Antibody substitutions against an RsaL-like HTH domain

The target is a bacterial RsaL-like HTH domain-containing protein: MGKSMGGKSPKLICRTGQEARELRHKFGLNQVDFWGQIEVTQSGGSRYESGRRMPDQVTLLLHLAYGTERQANMLLAHLRQREE

The starting antibody Fv, numbered sequentially along each chain: VH: QVQLQQSDAELVKPGASVKISCKASGYTFTDYYMHWAKQKPEQGLEWIGYIYPKSGDTKYNEKFKGKATLTADKSSSTAYMQLNSLTSEDSAVYFCKRSFFGHWGQGTTLTVSS VL: DIQMTQSPASLSVSVGETVTITCRASENSNPLVAWYQQKQGKSPQLLVYAVRKLADGVPSRFSGSGSGTQYSLKINSLQSEDFGSYYCQHIYDFTVTFGGGTRLEIK

All structures and outcomes here are computed by a structural model, so they are plausible but have not been measured.

1. Problem: How does the starting design respond to heavy-chain Asp31 to Leu and Ser99 to Arg? Solution: Predicted affinity decreases sharply. Asp31 forms a salt bridge with target Arg21 and rests against target His25, whose backbone hydrogen-bonds to Ser99. The variant has no reliable pose. Leucine cannot pair with a charge, and arginine may be too long for the serine's place.

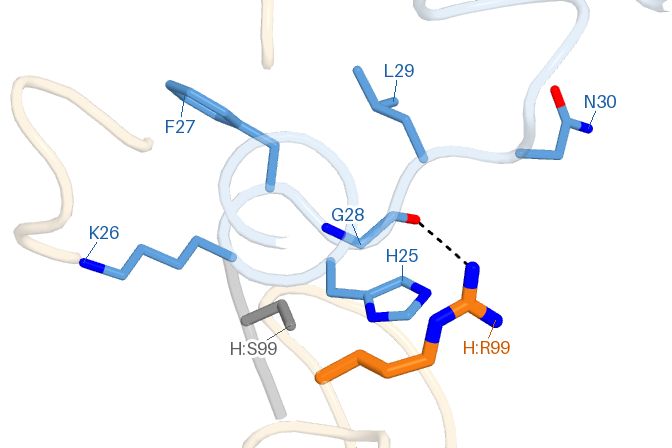
Heavy-chain Ser99 to Arg near target His25 to Asn30, with the old side chain gray, the new one orange and the target blue. The close-ups each come from a single predicted structure, whose polar contacts are dashed; the text counts only contacts that most of the models share.

2. Problem: What happens with light-chain Leu32 to Glu and Tyr92 to Asp? Solution: The pair is predicted to be very damaging. Leu32 packs against target Phe27, which Glu32 only grazes, and Asp92 loses the tyrosine's faint contact with target Glu69. The pose shifts, breaking the salt bridge between heavy-chain Lys54 and target Glu22. Acids probably suit neither an aromatic ring nor an acidic neighbor.

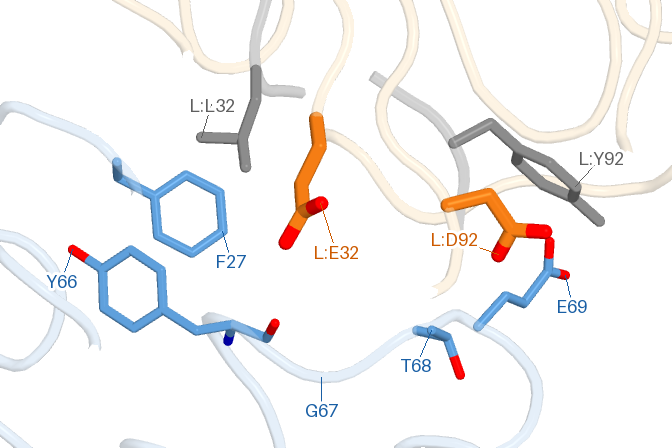
Light-chain Leu32 to Glu and Tyr92 to Asp, with target Phe27 and Tyr66 to Glu69.

3. Problem: What do heavy-chain Tyr32 to Asn and Tyr52 to Leu do? Solution: They are predicted to weaken binding. Tyr32 both hydrogen-bonds to and lies against target His25, while Tyr52 brushes target Glu22. Neither replacement keeps a steady contact, perhaps for lack of reach. The backbone hydrogen bond from heavy-chain Phe100 to target Lys26 also goes, as does the salt bridge to target Glu22.

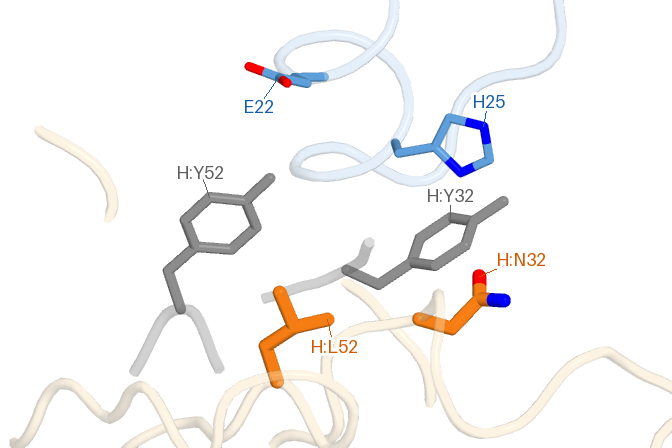
Heavy-chain Tyr32 to Asn and Tyr52 to Leu, with target Glu22 and His25.

4. Problem: How does the antibody fare with heavy-chain Phe100 to Pro and light-chain Ser29 to His? Solution: This design is predicted to impair binding severely. Phe100, in CDR-H3, packs against target Lys26 and Phe27 and shares a backbone hydrogen bond with the former; Ser29 hardly reaches target Glu69. The model cannot place the variant with confidence. Proline lacks both an aromatic ring and a backbone NH, making it the likelier cause.

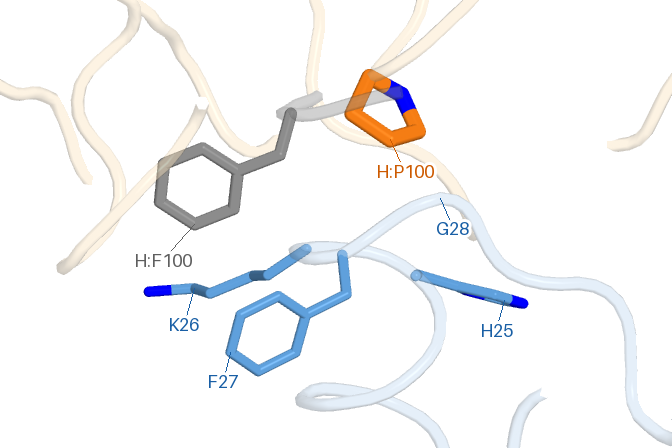
Heavy-chain Phe100 to Pro beside target His25 to Gly28.

5. Problem: What about heavy-chain Phe100 to His with light-chain Ser29 to Ile? Solution: Predicted affinity decreases. His100 still packs on target Lys26 and Phe27, but a different hydrogen bond to the target Lys26 backbone replaces the backbone-to-backbone one, and the salt bridge to target Glu22 disappears. Ile29 remains marginal, like the serine. A smaller, more polar ring may cover this patch less well.

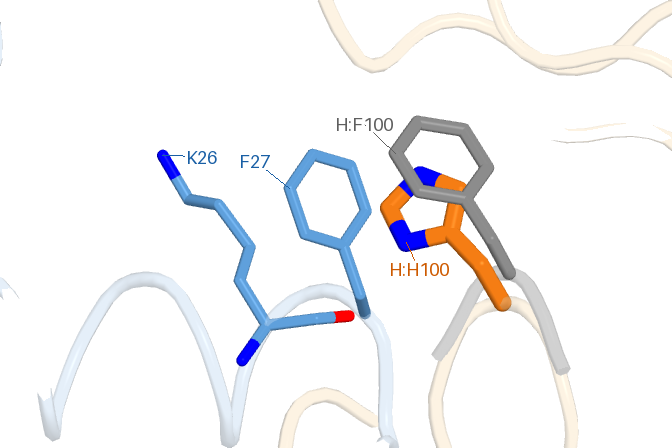
Heavy-chain Phe100 to His beside target Lys26 and Phe27.

6. Problem: What follows from light-chain Pro31 to Phe and Leu32 to Met? Solution: The pair is predicted to improve binding, and this design becomes the running best. Met32 packs against target Phe27 as leucine does, and neither residue at position 31 holds a steady contact in this comparison. The contacts leave the gain unexplained, although flexible, nonpolar methionine is a reasonable partner for an aromatic ring.

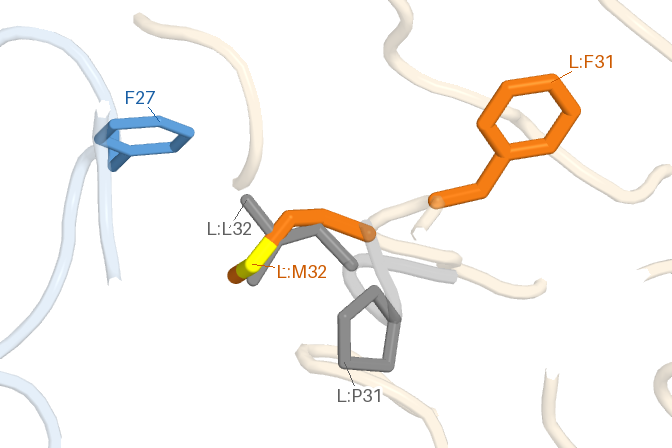
Light-chain Pro31 to Phe and Leu32 to Met, with target Phe27.

7. Problem: How does heavy-chain Tyr32 to His combine with light-chain Tyr49 to Val and Ile91 to Glu? Solution: The combination is predicted to be very harmful. His32 stays against target His25, hydrogen-bonding to its backbone. Val49, however, gives up the tyrosine's hydrogen bond to target Asp33 and scarcely meets target Leu29. Glu91 loses most of the isoleucine's packing on target Phe27, where a charge is probably unwelcome.

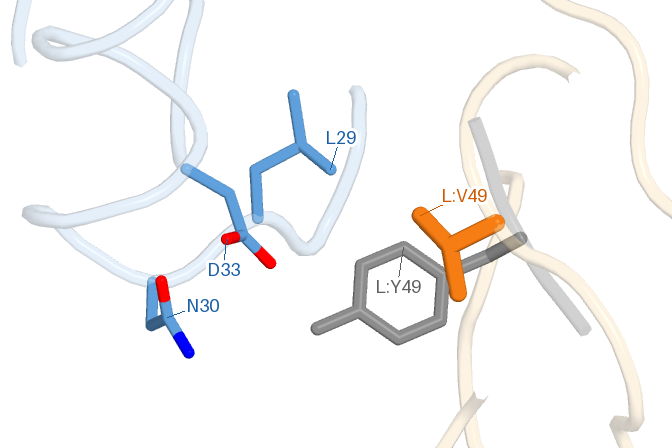
Light-chain Tyr49 to Val near target Leu29, Asn30 and Asp33.

8. Problem: What comes of heavy-chain Phe100 to Trp with light-chain Asp93 to Pro? Solution: Predicted affinity decreases greatly. Trp100 keeps the contacts with target Lys26 and Phe27, and Pro93 still meets target Thr68. Elsewhere, light-chain Phe94 leaves target Phe27 and Thr68, and heavy-chain Lys54 trades its salt bridge with target Glu22 for a like-charge approach to target Arg21. The larger ring or the stiffer loop may displace these neighbors.

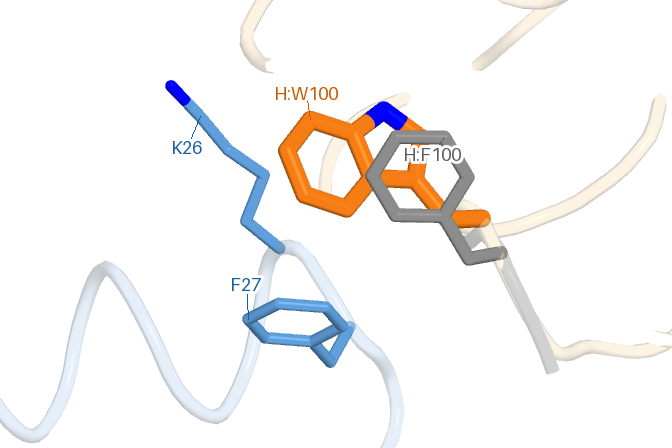
Heavy-chain Phe100 to Trp beside target Lys26 and Phe27.

9. Problem: What is the effect of heavy-chain Asp31 to Gly and Phe101 to Leu, plus light-chain Asp93 to Tyr? Solution: They are predicted to weaken binding drastically, and no dependable pose emerges. Glycine cannot reproduce the salt bridge to target Arg21. Leucine removes the ring lying on target Phe27 and Leu29, and tyrosine adds bulk where Asp93 meets target Thr68. Any of these could be responsible.

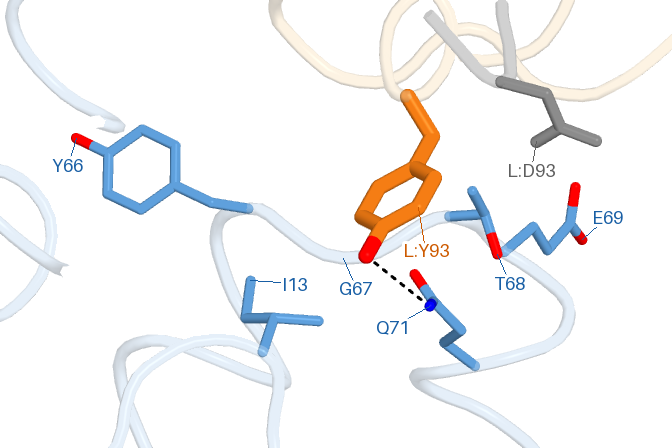
Light-chain Asp93 to Tyr near target Ile13, Tyr66 to Glu69, and Gln71.

10. Problem: How do heavy-chain Tyr32 to Ile, Tyr33 to His and Tyr52 to Arg perform? Solution: These substitutions are predicted to be highly damaging. In the running best, the three tyrosines respectively hold target His25, pack on target Lys26 and skim target Glu22. The variant's placement is uncertain, so its contacts cannot be read, but isoleucine has no way to supply the side-chain hydrogen bond of Tyr32.

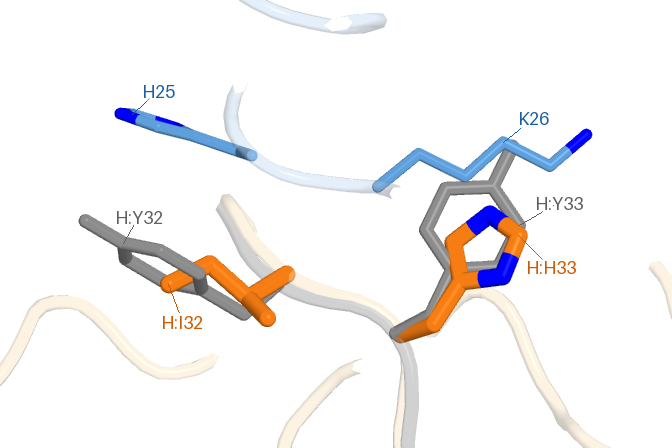
Heavy-chain Tyr32 to Ile and Tyr33 to His near target His25 and Lys26, with the variant laid onto the earlier design's pose.

11. Problem: What happens with light-chain Ser29 to Ile, Tyr49 to Lys and Tyr92 to Arg? Solution: Predicted affinity increases, and all three enter the running best. Framework residue Lys49 keeps the tyrosine's packing on target Leu29 and replaces its hydrogen bond to target Asp33 with a salt bridge. Arg92 rests on target Glu69, as tyrosine does, while position 29 has no steady contact either way. Positive charge near two target acids plausibly outweighs some lost packing on target His25, Lys26 and Phe27.

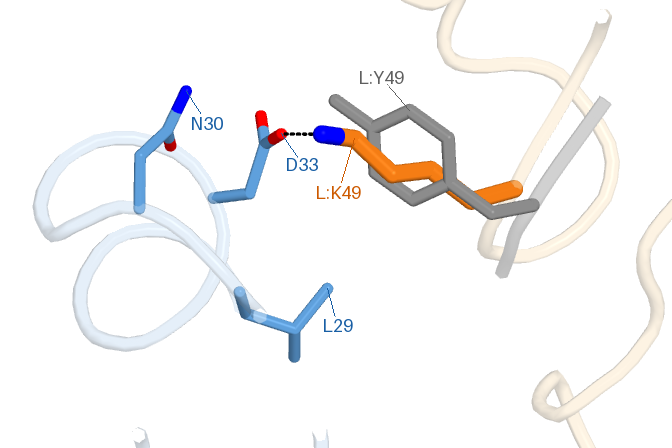
Light-chain Tyr49 to Lys near target Leu29, Asn30 and Asp33.

12. Problem: What do heavy-chain Ser99 to Pro and light-chain Phe31 to Leu bring? Solution: They are predicted to impair binding heavily, leaving no trustworthy pose. Ser99 hydrogen-bonds to the target His25 backbone, and in the running best Phe31 now packs against target Gln37 and Tyr66. Proline removes the hydroxyl and may distort CDR-H3, while leucine offers less surface than phenylalanine.

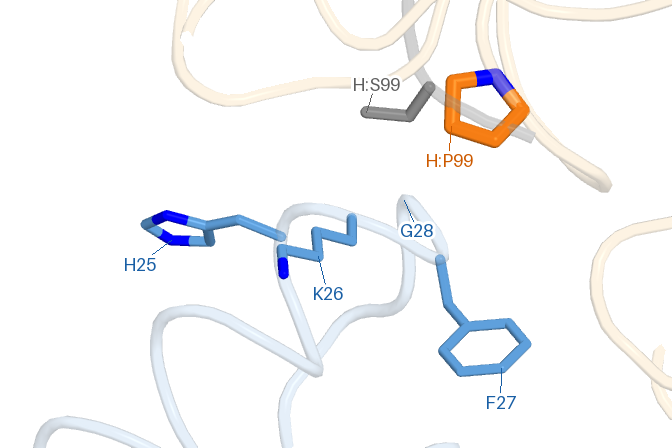
Heavy-chain Ser99 to Pro beside target His25 to Gly28.

13. Problem: How does heavy-chain Tyr32 to Asp fare alongside light-chain Lys49 to Tyr? Solution: The pair is predicted to be harmful. Asp32 hydrogen-bonds to target His25 but lacks the tyrosine's packing, and Tyr49 turns the salt bridge with target Asp33 back into a hydrogen bond. Heavy-chain Phe100 also loses its backbone bond to target Lys26. Hydrogen bonds alone may not make up for a missing ring and charge.

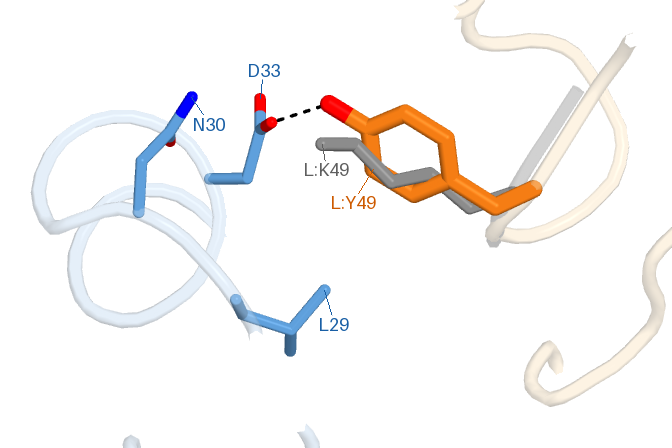
Light-chain Lys49 to Tyr near target Leu29, Asn30 and Asp33.

14. Problem: What results from light-chain Lys49 to Tyr with Lys53 to Tyr? Solution: The design is predicted to weaken binding. Both lysines form salt bridges with target Asp33. Both tyrosines pack against it, and Tyr49 adds a hydrogen bond, but neither is charged. With no other contacts changing, this acid appears to prefer a positive partner, though the two positions cannot be judged separately.

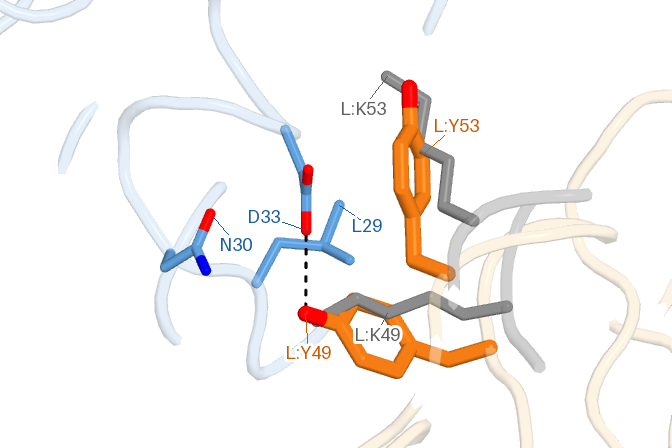
Light-chain Lys49 to Tyr and Lys53 to Tyr near target Leu29, Asn30 and Asp33.

15. Problem: What about heavy-chain Tyr33 to Lys with light-chain Ile91 to Leu and Phe94 to Ile? Solution: Predicted affinity decreases steeply, and the model finds no convincing arrangement. Tyr33 packs on target Lys26, which another lysine might repel. Phe94 spans target Lys26, Phe27 and Thr68, a stretch isoleucine may be too small to cover. Ile91 only grazes target Phe27, so it seems a less likely source of the loss.

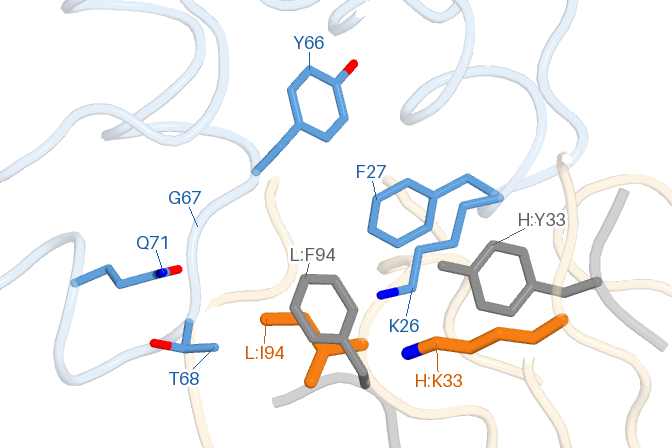
Light-chain Phe94 to Ile and heavy-chain Tyr33 to Lys near target Lys26, Phe27 and Thr68, with the variant laid onto the earlier design's pose.

16. Problem: How does heavy-chain Tyr50 to Ile combine with light-chain Phe31 to Pro and Phe94 to His? Solution: Together they are predicted to be very damaging. Ile50 loses a faint contact with target Lys26, and Pro31 gives up target Gln37 and Tyr66. His94 hydrogen-bonds to target Lys26 but leaves target Phe27 and Thr68, and the salt bridge to target Glu22 goes. One new bond apparently cannot offset these losses.

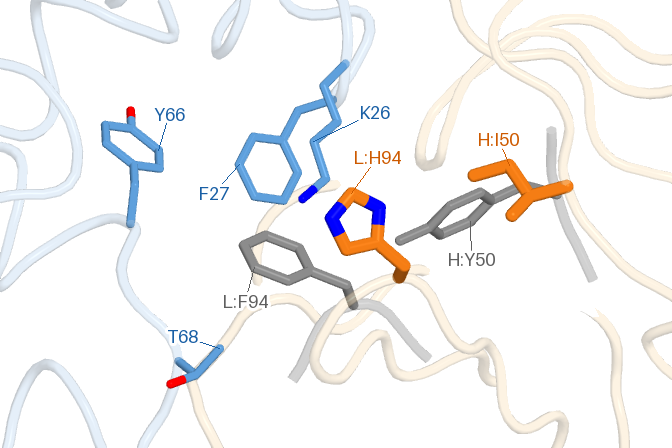
Light-chain Phe94 to His and heavy-chain Tyr50 to Ile, with target Lys26, Phe27, Tyr66 and Thr68.

17. Problem: What do light-chain Ile91 to Val and Phe94 to Tyr do? Solution: They are predicted to strengthen binding, and both join the running best. Val91, like isoleucine, just brushes target Phe27. Tyr94 preserves the packing on target Lys26, Phe27 and Thr68 and adds a hydrogen bond to the target Tyr66 backbone. The added hydroxyl is the likely source of the gain, although it is not tested alone.

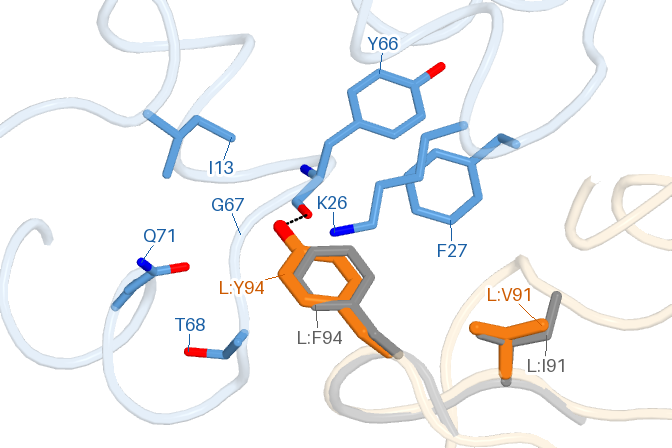
Light-chain Phe94 to Tyr and Ile91 to Val, with target Lys26, Phe27 and Tyr66 to Thr68.

Design 17 is the overall best, with a confidently modelled interface and predicted binding far stronger than at the start. It carries light-chain Ser29 to Ile, Pro31 to Phe, Leu32 to Met, Tyr49 to Lys, Ile91 to Val, Tyr92 to Arg and Phe94 to Tyr, with the heavy chain unchanged: VH: QVQLQQSDAELVKPGASVKISCKASGYTFTDYYMHWAKQKPEQGLEWIGYIYPKSGDTKYNEKFKGKATLTADKSSSTAYMQLNSLTSEDSAVYFCKRSFFGHWGQGTTLTVSS VL: DIQMTQSPASLSVSVGETVTITCRASENINFMVAWYQQKQGKSPQLLVKAVRKLADGVPSRFSGSGSGTQYSLKINSLQSEDFGSYYCQHVRDYTVTFGGGTRLEIK

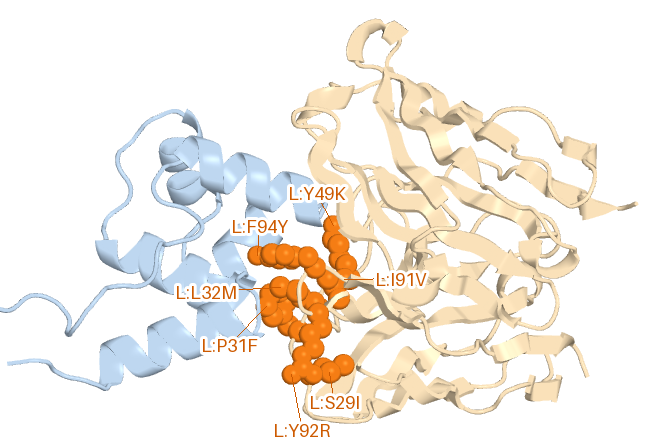
The final complex, target pale blue and binder pale orange, with side chains that differ from the start as orange spheres.

Because every design combines substitutions, preferences at single positions are inferences. The predictions favor surrounding target His25, Lys26, Phe27 and Leu29 with aromatic rings from heavy-chain Tyr32, Tyr33, Phe100 and Phe101, secured by backbone hydrogen bonds and a small polar Ser99. On the light chain, they favor Phe31 and nonpolar Met32 near target Tyr66, and a Tyr94 that both packs and hydrogen-bonds. Target acids appear to suit positive partners: heavy-chain Lys54 for Glu22, light-chain Lys49 and Lys53 for Asp33, and light-chain Arg92 for Glu69. The predictions disfavor acids beside target Phe27, proline at heavy-chain positions 99 and 100, replacing heavy-chain Asp31, and exchanging the central rings for smaller side chains.